A phenylalanine sits in a loop of bacterial ferrous iron transport protein A, between an arginine and a proline. This protein is our target, and our starting minibinder, 91 residues long, gathers its side chains around that ring.

Here is the target: MPPLRLRATPGATMDTQPDSMGAEQARSEGRAIPLTQLPSGAQARVVRVVHDADGHWRKLSALGIVPGTMLQLVQRFPTYALRTGLAMVAIDKQLAALIEVEPL

And here is the starting binder: DVKRKFERLIRKFVREYPDFNEETARAMIRFINRSNDPALDRILERAAKRLIDAGDDNDEDIIREFIANIWDFIMQHSPDFFEYYFSRRQQ

This is the structural model for those sequences.
Amino acid sequence: MPPLRLRATPGATMDTQPDSMGAEQARSEGRAIPLTQLPSGAQARVVRVVHDADGHWRKLSALGIVPGTMLQLVQRFPTYALRTGLAMVAIDKQLAALIEVEPL
Amino acid sequence: DVKRKFERLIRKFVREYPDFNEETARAMIRFINRSNDPALDRILERAAKRLIDAGDDNDEDIIREFIANIWDFIMQHSPDFFEYYFSRRQQ
Repeated sequence: MPPLRLRATPGATMDTQPDSMGAEQARSEGRAIPLTQLPSGAQARVVRVVHDADGHWRKLSALGIVPGTMLQLVQRFPTYALRTGLAMVAIDKQLAALIEVEPL
Repeated sequence: DVKRKFERLIRKFVREYPDFNEETARAMIRFINRSNDPALDRILERAAKRLIDAGDDNDEDIIREFIANIWDFIMQHSPDFFEYYFSRRQQ
């Protein structure tokens, strides 16, 4: 096999996420990032789940992904795999984008 | 034979791409080696053809698509496979 040439997976663009001036009151937003910006292997606490208009957030609730949940992002490829305790759940990037986390 | 080639490919990819988890890669290799499902064989053959047609250039996208297709196959046909595999490793 020829050597693989890897490309970095594009994360959420930093230009589309406003960096809050969170020093004043950014308890949740100054430290919270979308799960899609969390590095693979990192641990985080769920701060918020965005309630999208199509209601996809309900699947996350059914999987136990709610504010306060501790999780590890096992991998971002081929899908986001999250470890919550002993369980591992796989979600696509659209669902992952609804999850805002505080890196630990 | 095709399975061994893709085992080596998956192992090489996981070493070079940190967003893909090593334990997931091992689980996928085990699934590929144990499966007799012709649908899996078709995925392997399609990926092999794409690699041949592309030659030595720009095979990363083909490999990423291959791994994603195997992941989707496993999740569709044996949805508990990864959780079972990871549970045994917690012992």

Nothing here is measured: every structure and every effect on binding is a computed prediction.

The ring is target Phe77, and the binder meets it with Phe13, Tyr17, Phe20, Arg64 and Ile67. All mutations are in the binder.

## Design 1: Glu16Arg + Ser87Lys

Neither original residue keeps a contact with the target. In silico, this design outperforms the start, so we carry both mutations forward. The binder shifts, and Lys87 grazes target Leu86 while Arg16 finds no lasting partner. So light a touch hardly explains the gain.

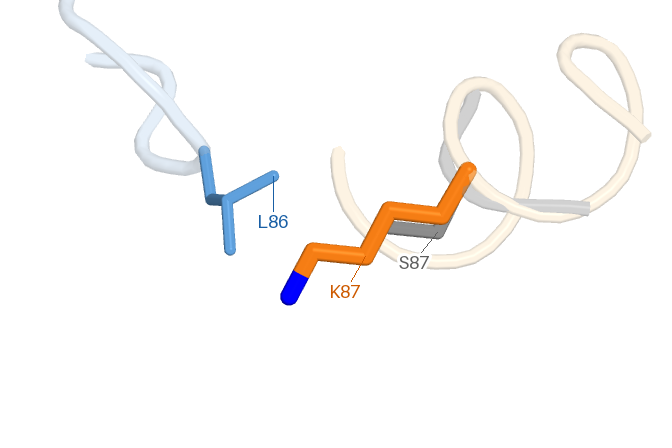
Ser87Lys beside target Leu86, with the old side chain in gray, the new one in orange and the target in blue. Dashes in these pictures mark polar contacts in a single prediction; the text goes by what most predictions agree on, which may be fewer bonds.

## Design 2: Phe20Ser + Asp56Pro + Glu83Lys

Phe20, in a binder loop, rests on target Phe77 and Pro78. Glu83 touches target Ala87, and Asp56 has no steady partner. The result underperforms the best design so far by a wide margin, with no reliable binding pose. Tiny, polar serine probably cannot replace the ring, though the other mutations may contribute.

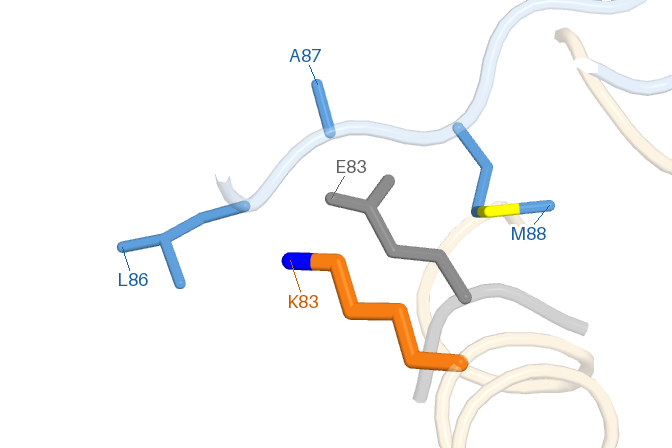
Glu83Lys with target Leu86, Ala87 and Met88.

## Design 3: Lys12Arg + Phe13Ala + Glu60Pro

Of these, only Phe13 in helix 1 engages the target, at Phe77. This design badly underperforms in silico and cannot be placed with confidence. Alanine removes an aromatic surface and proline may disturb helix 4; either could be responsible.

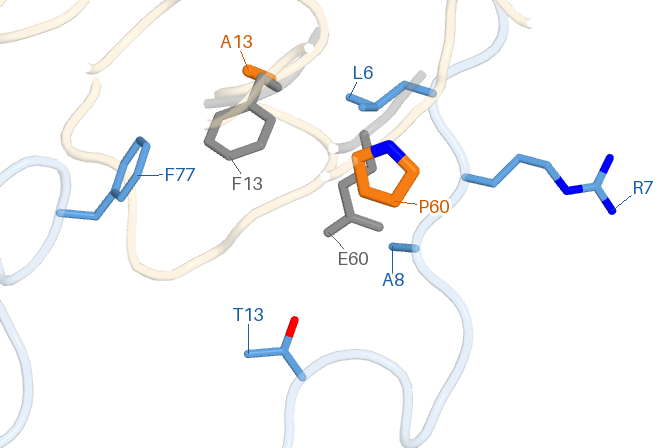
Phe13Ala + Glu60Pro laid onto the earlier pose, with target Leu6, Arg7, Ala8, Thr13 and Phe77.

## Design 4: Ile67Trp + Phe86Val

Ile67 in helix 4 leans on target Phe77, and the loop residue Phe86 on target Met88. The pair heavily underperforms in silico, leaving the pose uncertain. Tryptophan may crowd one contact while valine falls short of the other.

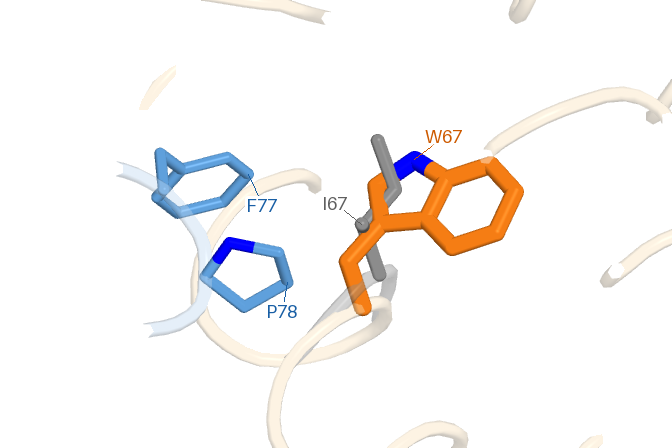
Ile67Trp laid onto the earlier pose, with target Phe77 and Pro78.

## Design 5: Arg8Leu + Gln90Glu

Arg8 makes no lasting contact, and Gln90, in the binder's tail, brushes target Arg83. In silico, the design roughly matches the best so far, and we leave it behind. Glu90 does form a salt bridge with target Arg83, but competition from water may cancel the benefit.

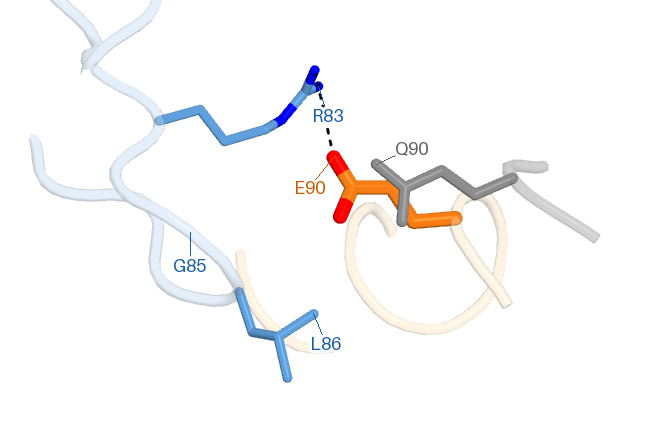
Gln90Glu with target Arg83, Gly85 and Leu86.

## Design 6: Lys12Arg + Ile52Leu

These residues, in helices 1 and 3, have no steady hold on the target. We get a computed tie and keep neither mutation. The pose moves, but neither new side chain gains a partner. This suggests Lys12Arg is not the main trouble in design 3.

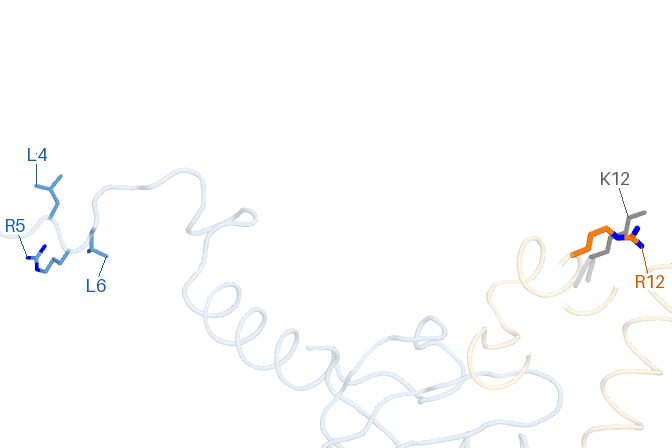
Lys12Arg with target Leu4, Arg5 and Leu6.

## Design 7: Phe20Arg + Asp56Asn

We return to Phe20, against target Phe77 and Pro78, and to the unengaged Asp56. The design underperforms severely in silico, and no convincing pose emerges. A charged side chain likely suits that nonpolar patch poorly, although Phe20Arg is not tested alone.

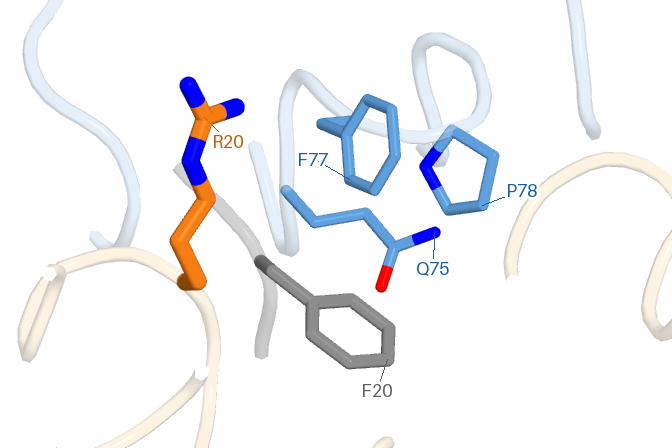
Phe20Arg laid onto the earlier pose, with target Gln75, Phe77 and Pro78.

## Design 8: Phe13Glu + Asp19Asn + Leu51Ile

Phe13 touches target Phe77, while Leu51 has no regular contact. The loop residue Asp19 hydrogen-bonds to target Ser40, pairs its backbone with target Arg76 and Phe77, and forms a salt bridge with that arginine. In silico, the combination greatly underperforms, without a trustworthy pose. Adding a charge beside the ring and removing one beside the arginine are both plausible causes.

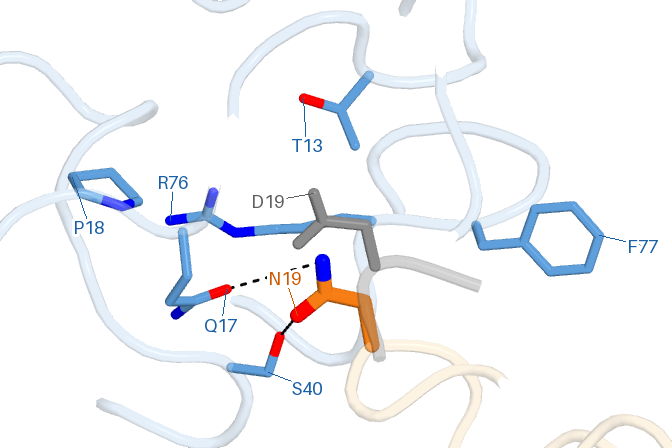
Asp19Asn with target Thr13, Gln17, Pro18, Ser40, Arg76 and Phe77.

## Design 9: Leu9Asn + Phe20Gln + Arg64Ile

Phe20 and Arg64 both lie against target Phe77; Leu9 has no steady contact. This one far underperforms the best design so far, and its placement is unresolved. The ring probably loses part of its cover, and a polar residue at position 9 may also unsettle the binder's fold.

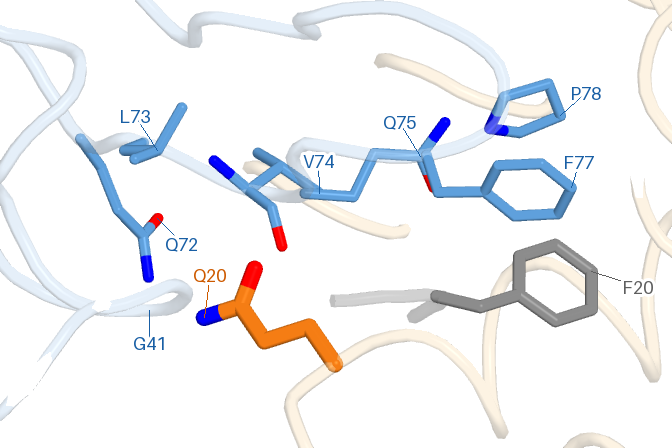
Phe20Gln laid onto the earlier pose, with nearby target residues including Val74, Gln75, Phe77 and Pro78.

## Design 10: Asp56Pro + Trp71Phe + Glu83Arg

Trp71 in helix 4 covers target Pro78 and Thr79, Glu83 meets target Ala87, and Asp56 is unengaged. The design underperforms sharply in silico, with no dependable pose. Phenylalanine may be too small at 71, but positions 56 and 83 also change in design 2, so they remain suspects.

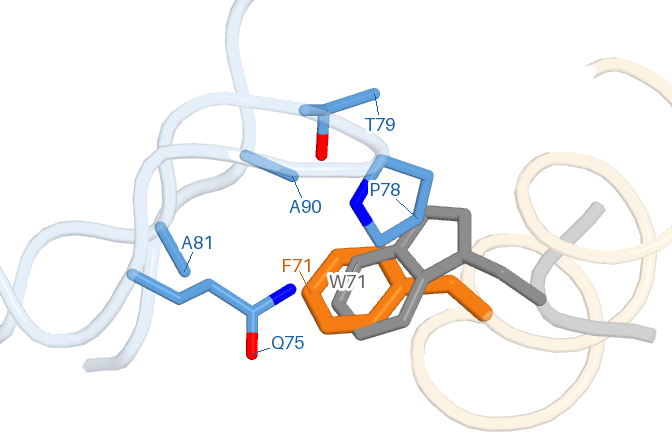
Trp71Phe with target Gln75, Pro78, Thr79, Ala81 and Ala90.

## Design 11: Arg64Gln + Ile67Asp + Gln90Arg

Arg64 and Ile67 press on target Phe77, and Gln90 skims target Arg83. By a large margin, the design underperforms in silico, and we get no credible complex. Aspartate is costly to bury against a ring, which makes it a likely, though unproven, cause.

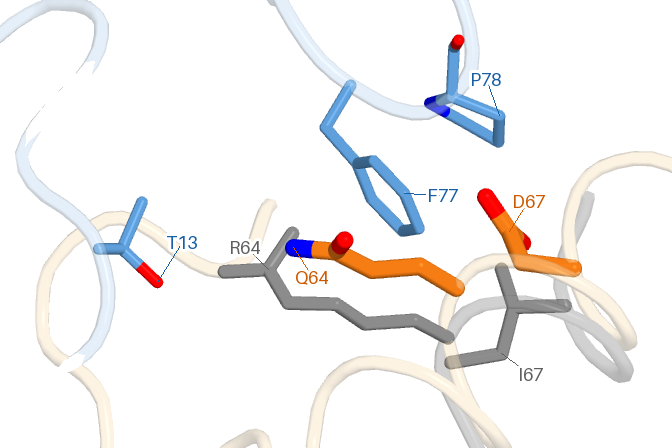
Arg64Gln + Ile67Asp laid onto the earlier pose, with target Thr13, Phe77 and Pro78.

## Design 12: Phe20Met + Phe86Gln

Phe20 sits on target Phe77 and Pro78, and Phe86 on target Met88. This design underperforms in silico, though less drastically. In a shifted pose, Met20 keeps both partners, while Gln86 scarcely reaches target Met88. Nonpolar methionine seems a partial substitute for the ring, and either mutation could account for the loss.

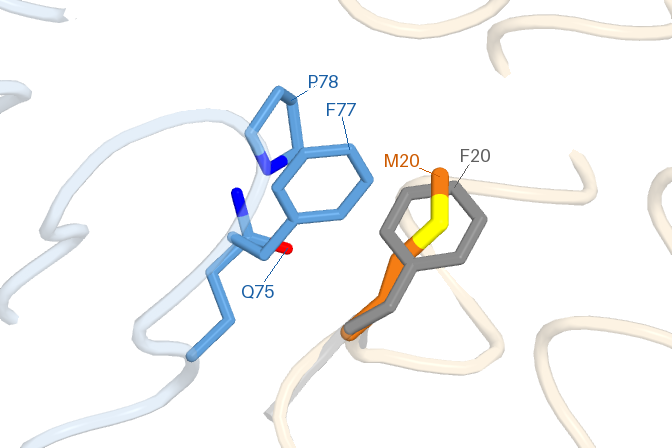
Phe20Met with target Gln75, Phe77 and Pro78, the old binder laid onto the new pose.

## Design 13: Glu23Tyr + Arg64Lys + Tyr85His

Among these helical residues, only Arg64 holds a contact, with target Phe77. The design outperforms the best so far in silico, and all three mutations stay.

Lys64 still lies against the ring, presumably through its long hydrocarbon stem; Tyr23 and His85 have no steady partners. As the pose shifts, binder Asn21 gains a backbone hydrogen bond to target Gln75, Ile67 reaches target Pro78, and Phe82 meets target Met88. These gains may outweigh the loss of Asp19's salt bridge, but no single mutation can take the credit.

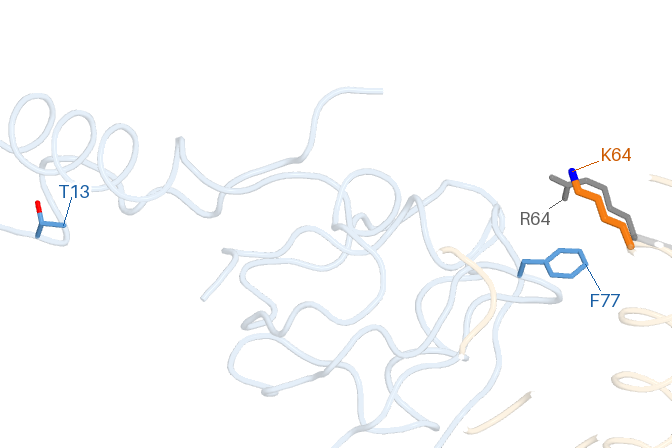
Arg64Lys with target Thr13 and Phe77.

## Design 14: Asp19Ser + Lys87Met + Gln90Val

Asp19 still hydrogen-bonds to target Ser40, Arg76 and Phe77. Lys87 now rests on target Leu86, and Gln90 grazes target Arg83. Against our new reference, the design strongly underperforms in silico and has no well-defined pose. Serine may fail to support the hydrogen-bond network at 19, though the tail mutations could matter too.

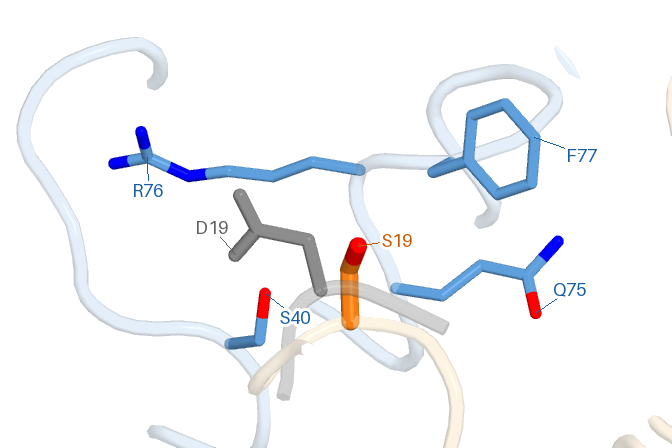
Asp19Ser laid onto the earlier pose, with target Ser40, Gln75, Arg76 and Phe77.

## Design 15: Ala27Phe + Arg89Pro

Neither Ala27 in helix 2 nor Arg89 in the tail has a lasting contact. In silico, this design far outperforms the best so far, and we keep both mutations.

Pro89 settles against target Lys59, Leu63, Ile91 and Leu95, while Phe27 stays unengaged. The pose shifts: Asp19 regains its salt bridge, Tyr23 reaches target Met88, and Trp71 trades target Gln75 for Ala90. Binder Phe82 and Glu83 let go of target Met88 and Ala87. Proline's compact ring plausibly suits this largely nonpolar patch and stiffens the tail, although Phe27 may help indirectly.

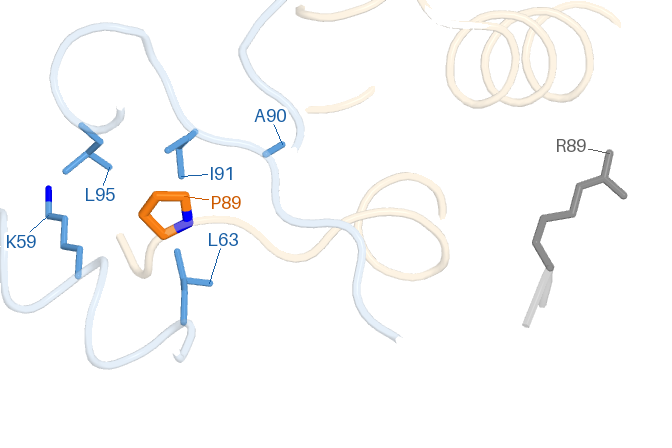
Arg89Pro with target Lys59, Leu63, Ala90, Ile91 and Leu95, the old binder laid onto the new pose.

## Design 16: Phe20Leu + Phe86Tyr

Phe20 spans target Phe77 and Pro78, and Phe86 now spans target Met88 and Ala90. The pair markedly underperforms in silico. Leu20 loses target Pro78, and Tyr86 loses target Ala90, which binder Phe82 picks up. Lys87 gives up target Ala87 and its backbone bond to target Ala90, and Pro89 leaves target Lys59. Leucine may be too short, and the added hydroxyl may dislodge the tail.

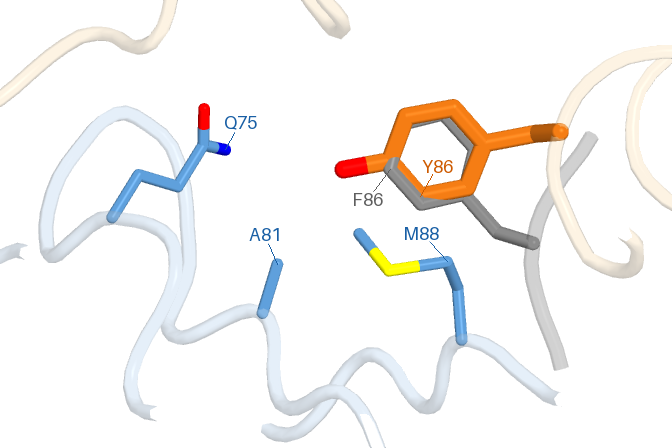
Phe86Tyr with target Gln75, Ala81 and Met88, the old binder laid onto the new pose.

## Design 17: Tyr23Phe + Asn36Ser

Tyr23 lies on target Met88, and the loop residue Asn36 has no steady partner. The design underperforms by a long way in silico. Yet Phe23 keeps that contact and Ser36 gains none, so the contacts do not explain the drop.

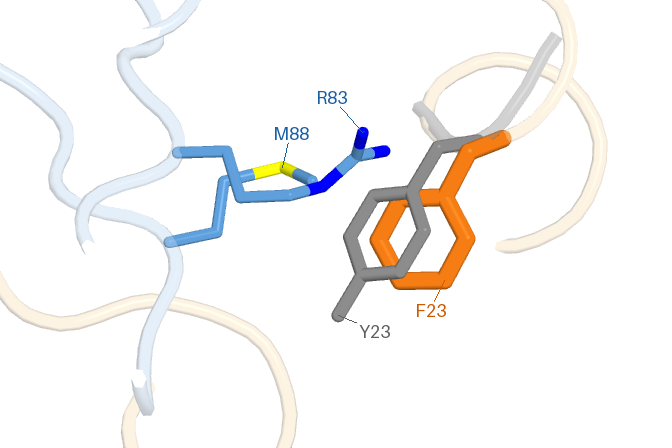
Tyr23Phe with target Arg83 and Met88.

## What the target wants

Our overall best is design 15, carrying Glu16Arg + Glu23Tyr + Ala27Phe + Arg64Lys + Tyr85His + Ser87Lys + Arg89Pro. It far outperforms the start in silico, with a confidently predicted interface.

Here is its sequence: DVKRKFERLIRKFVRRYPDFNEYTARFMIRFINRSNDPALDRILERAAKRLIDAGDDNDEDIIKEFIANIWDFIMQHSPDFFEYHFKRPQQ

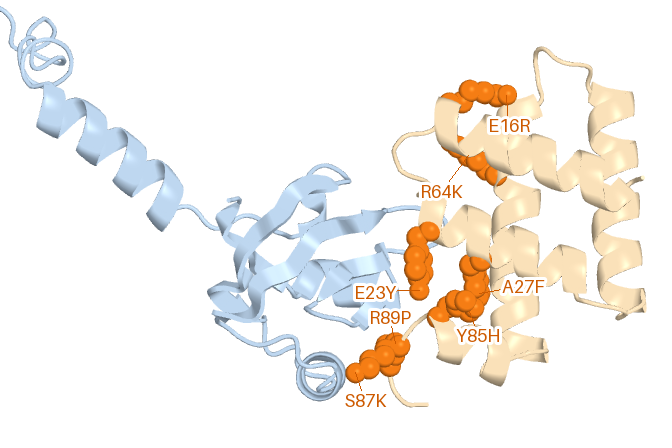
The final complex, with the target pale blue, the binder pale orange and the mutated side chains as orange spheres.

The predictions favor a nonpolar cradle around target Phe77 and Pro78: aromatic rings at binder positions 17, 20 and 71, isoleucine at 67, and a long side chain such as lysine at 64. Beside it they favor polar partners, with binder Asp19 engaging target Ser40 and Arg76, and binder Asn21 and Thr24 bonding to target Gln75.

They also favor an anchored tail. Binder Phe86, joined by Tyr23, covers target Met88; the backbone of Lys87 pairs with target Met88 and Ala90; and binder Pro89 rests on the patch around target Leu63 and Ile91.

The computed losses argue against replacing Phe20, Asp19 or Phe86, shrinking Phe13 or Trp71, and putting charge or bulk at 67. Even tyrosine at 23 is safer left alone. Since every mutation comes with others, each of these warnings is an inference.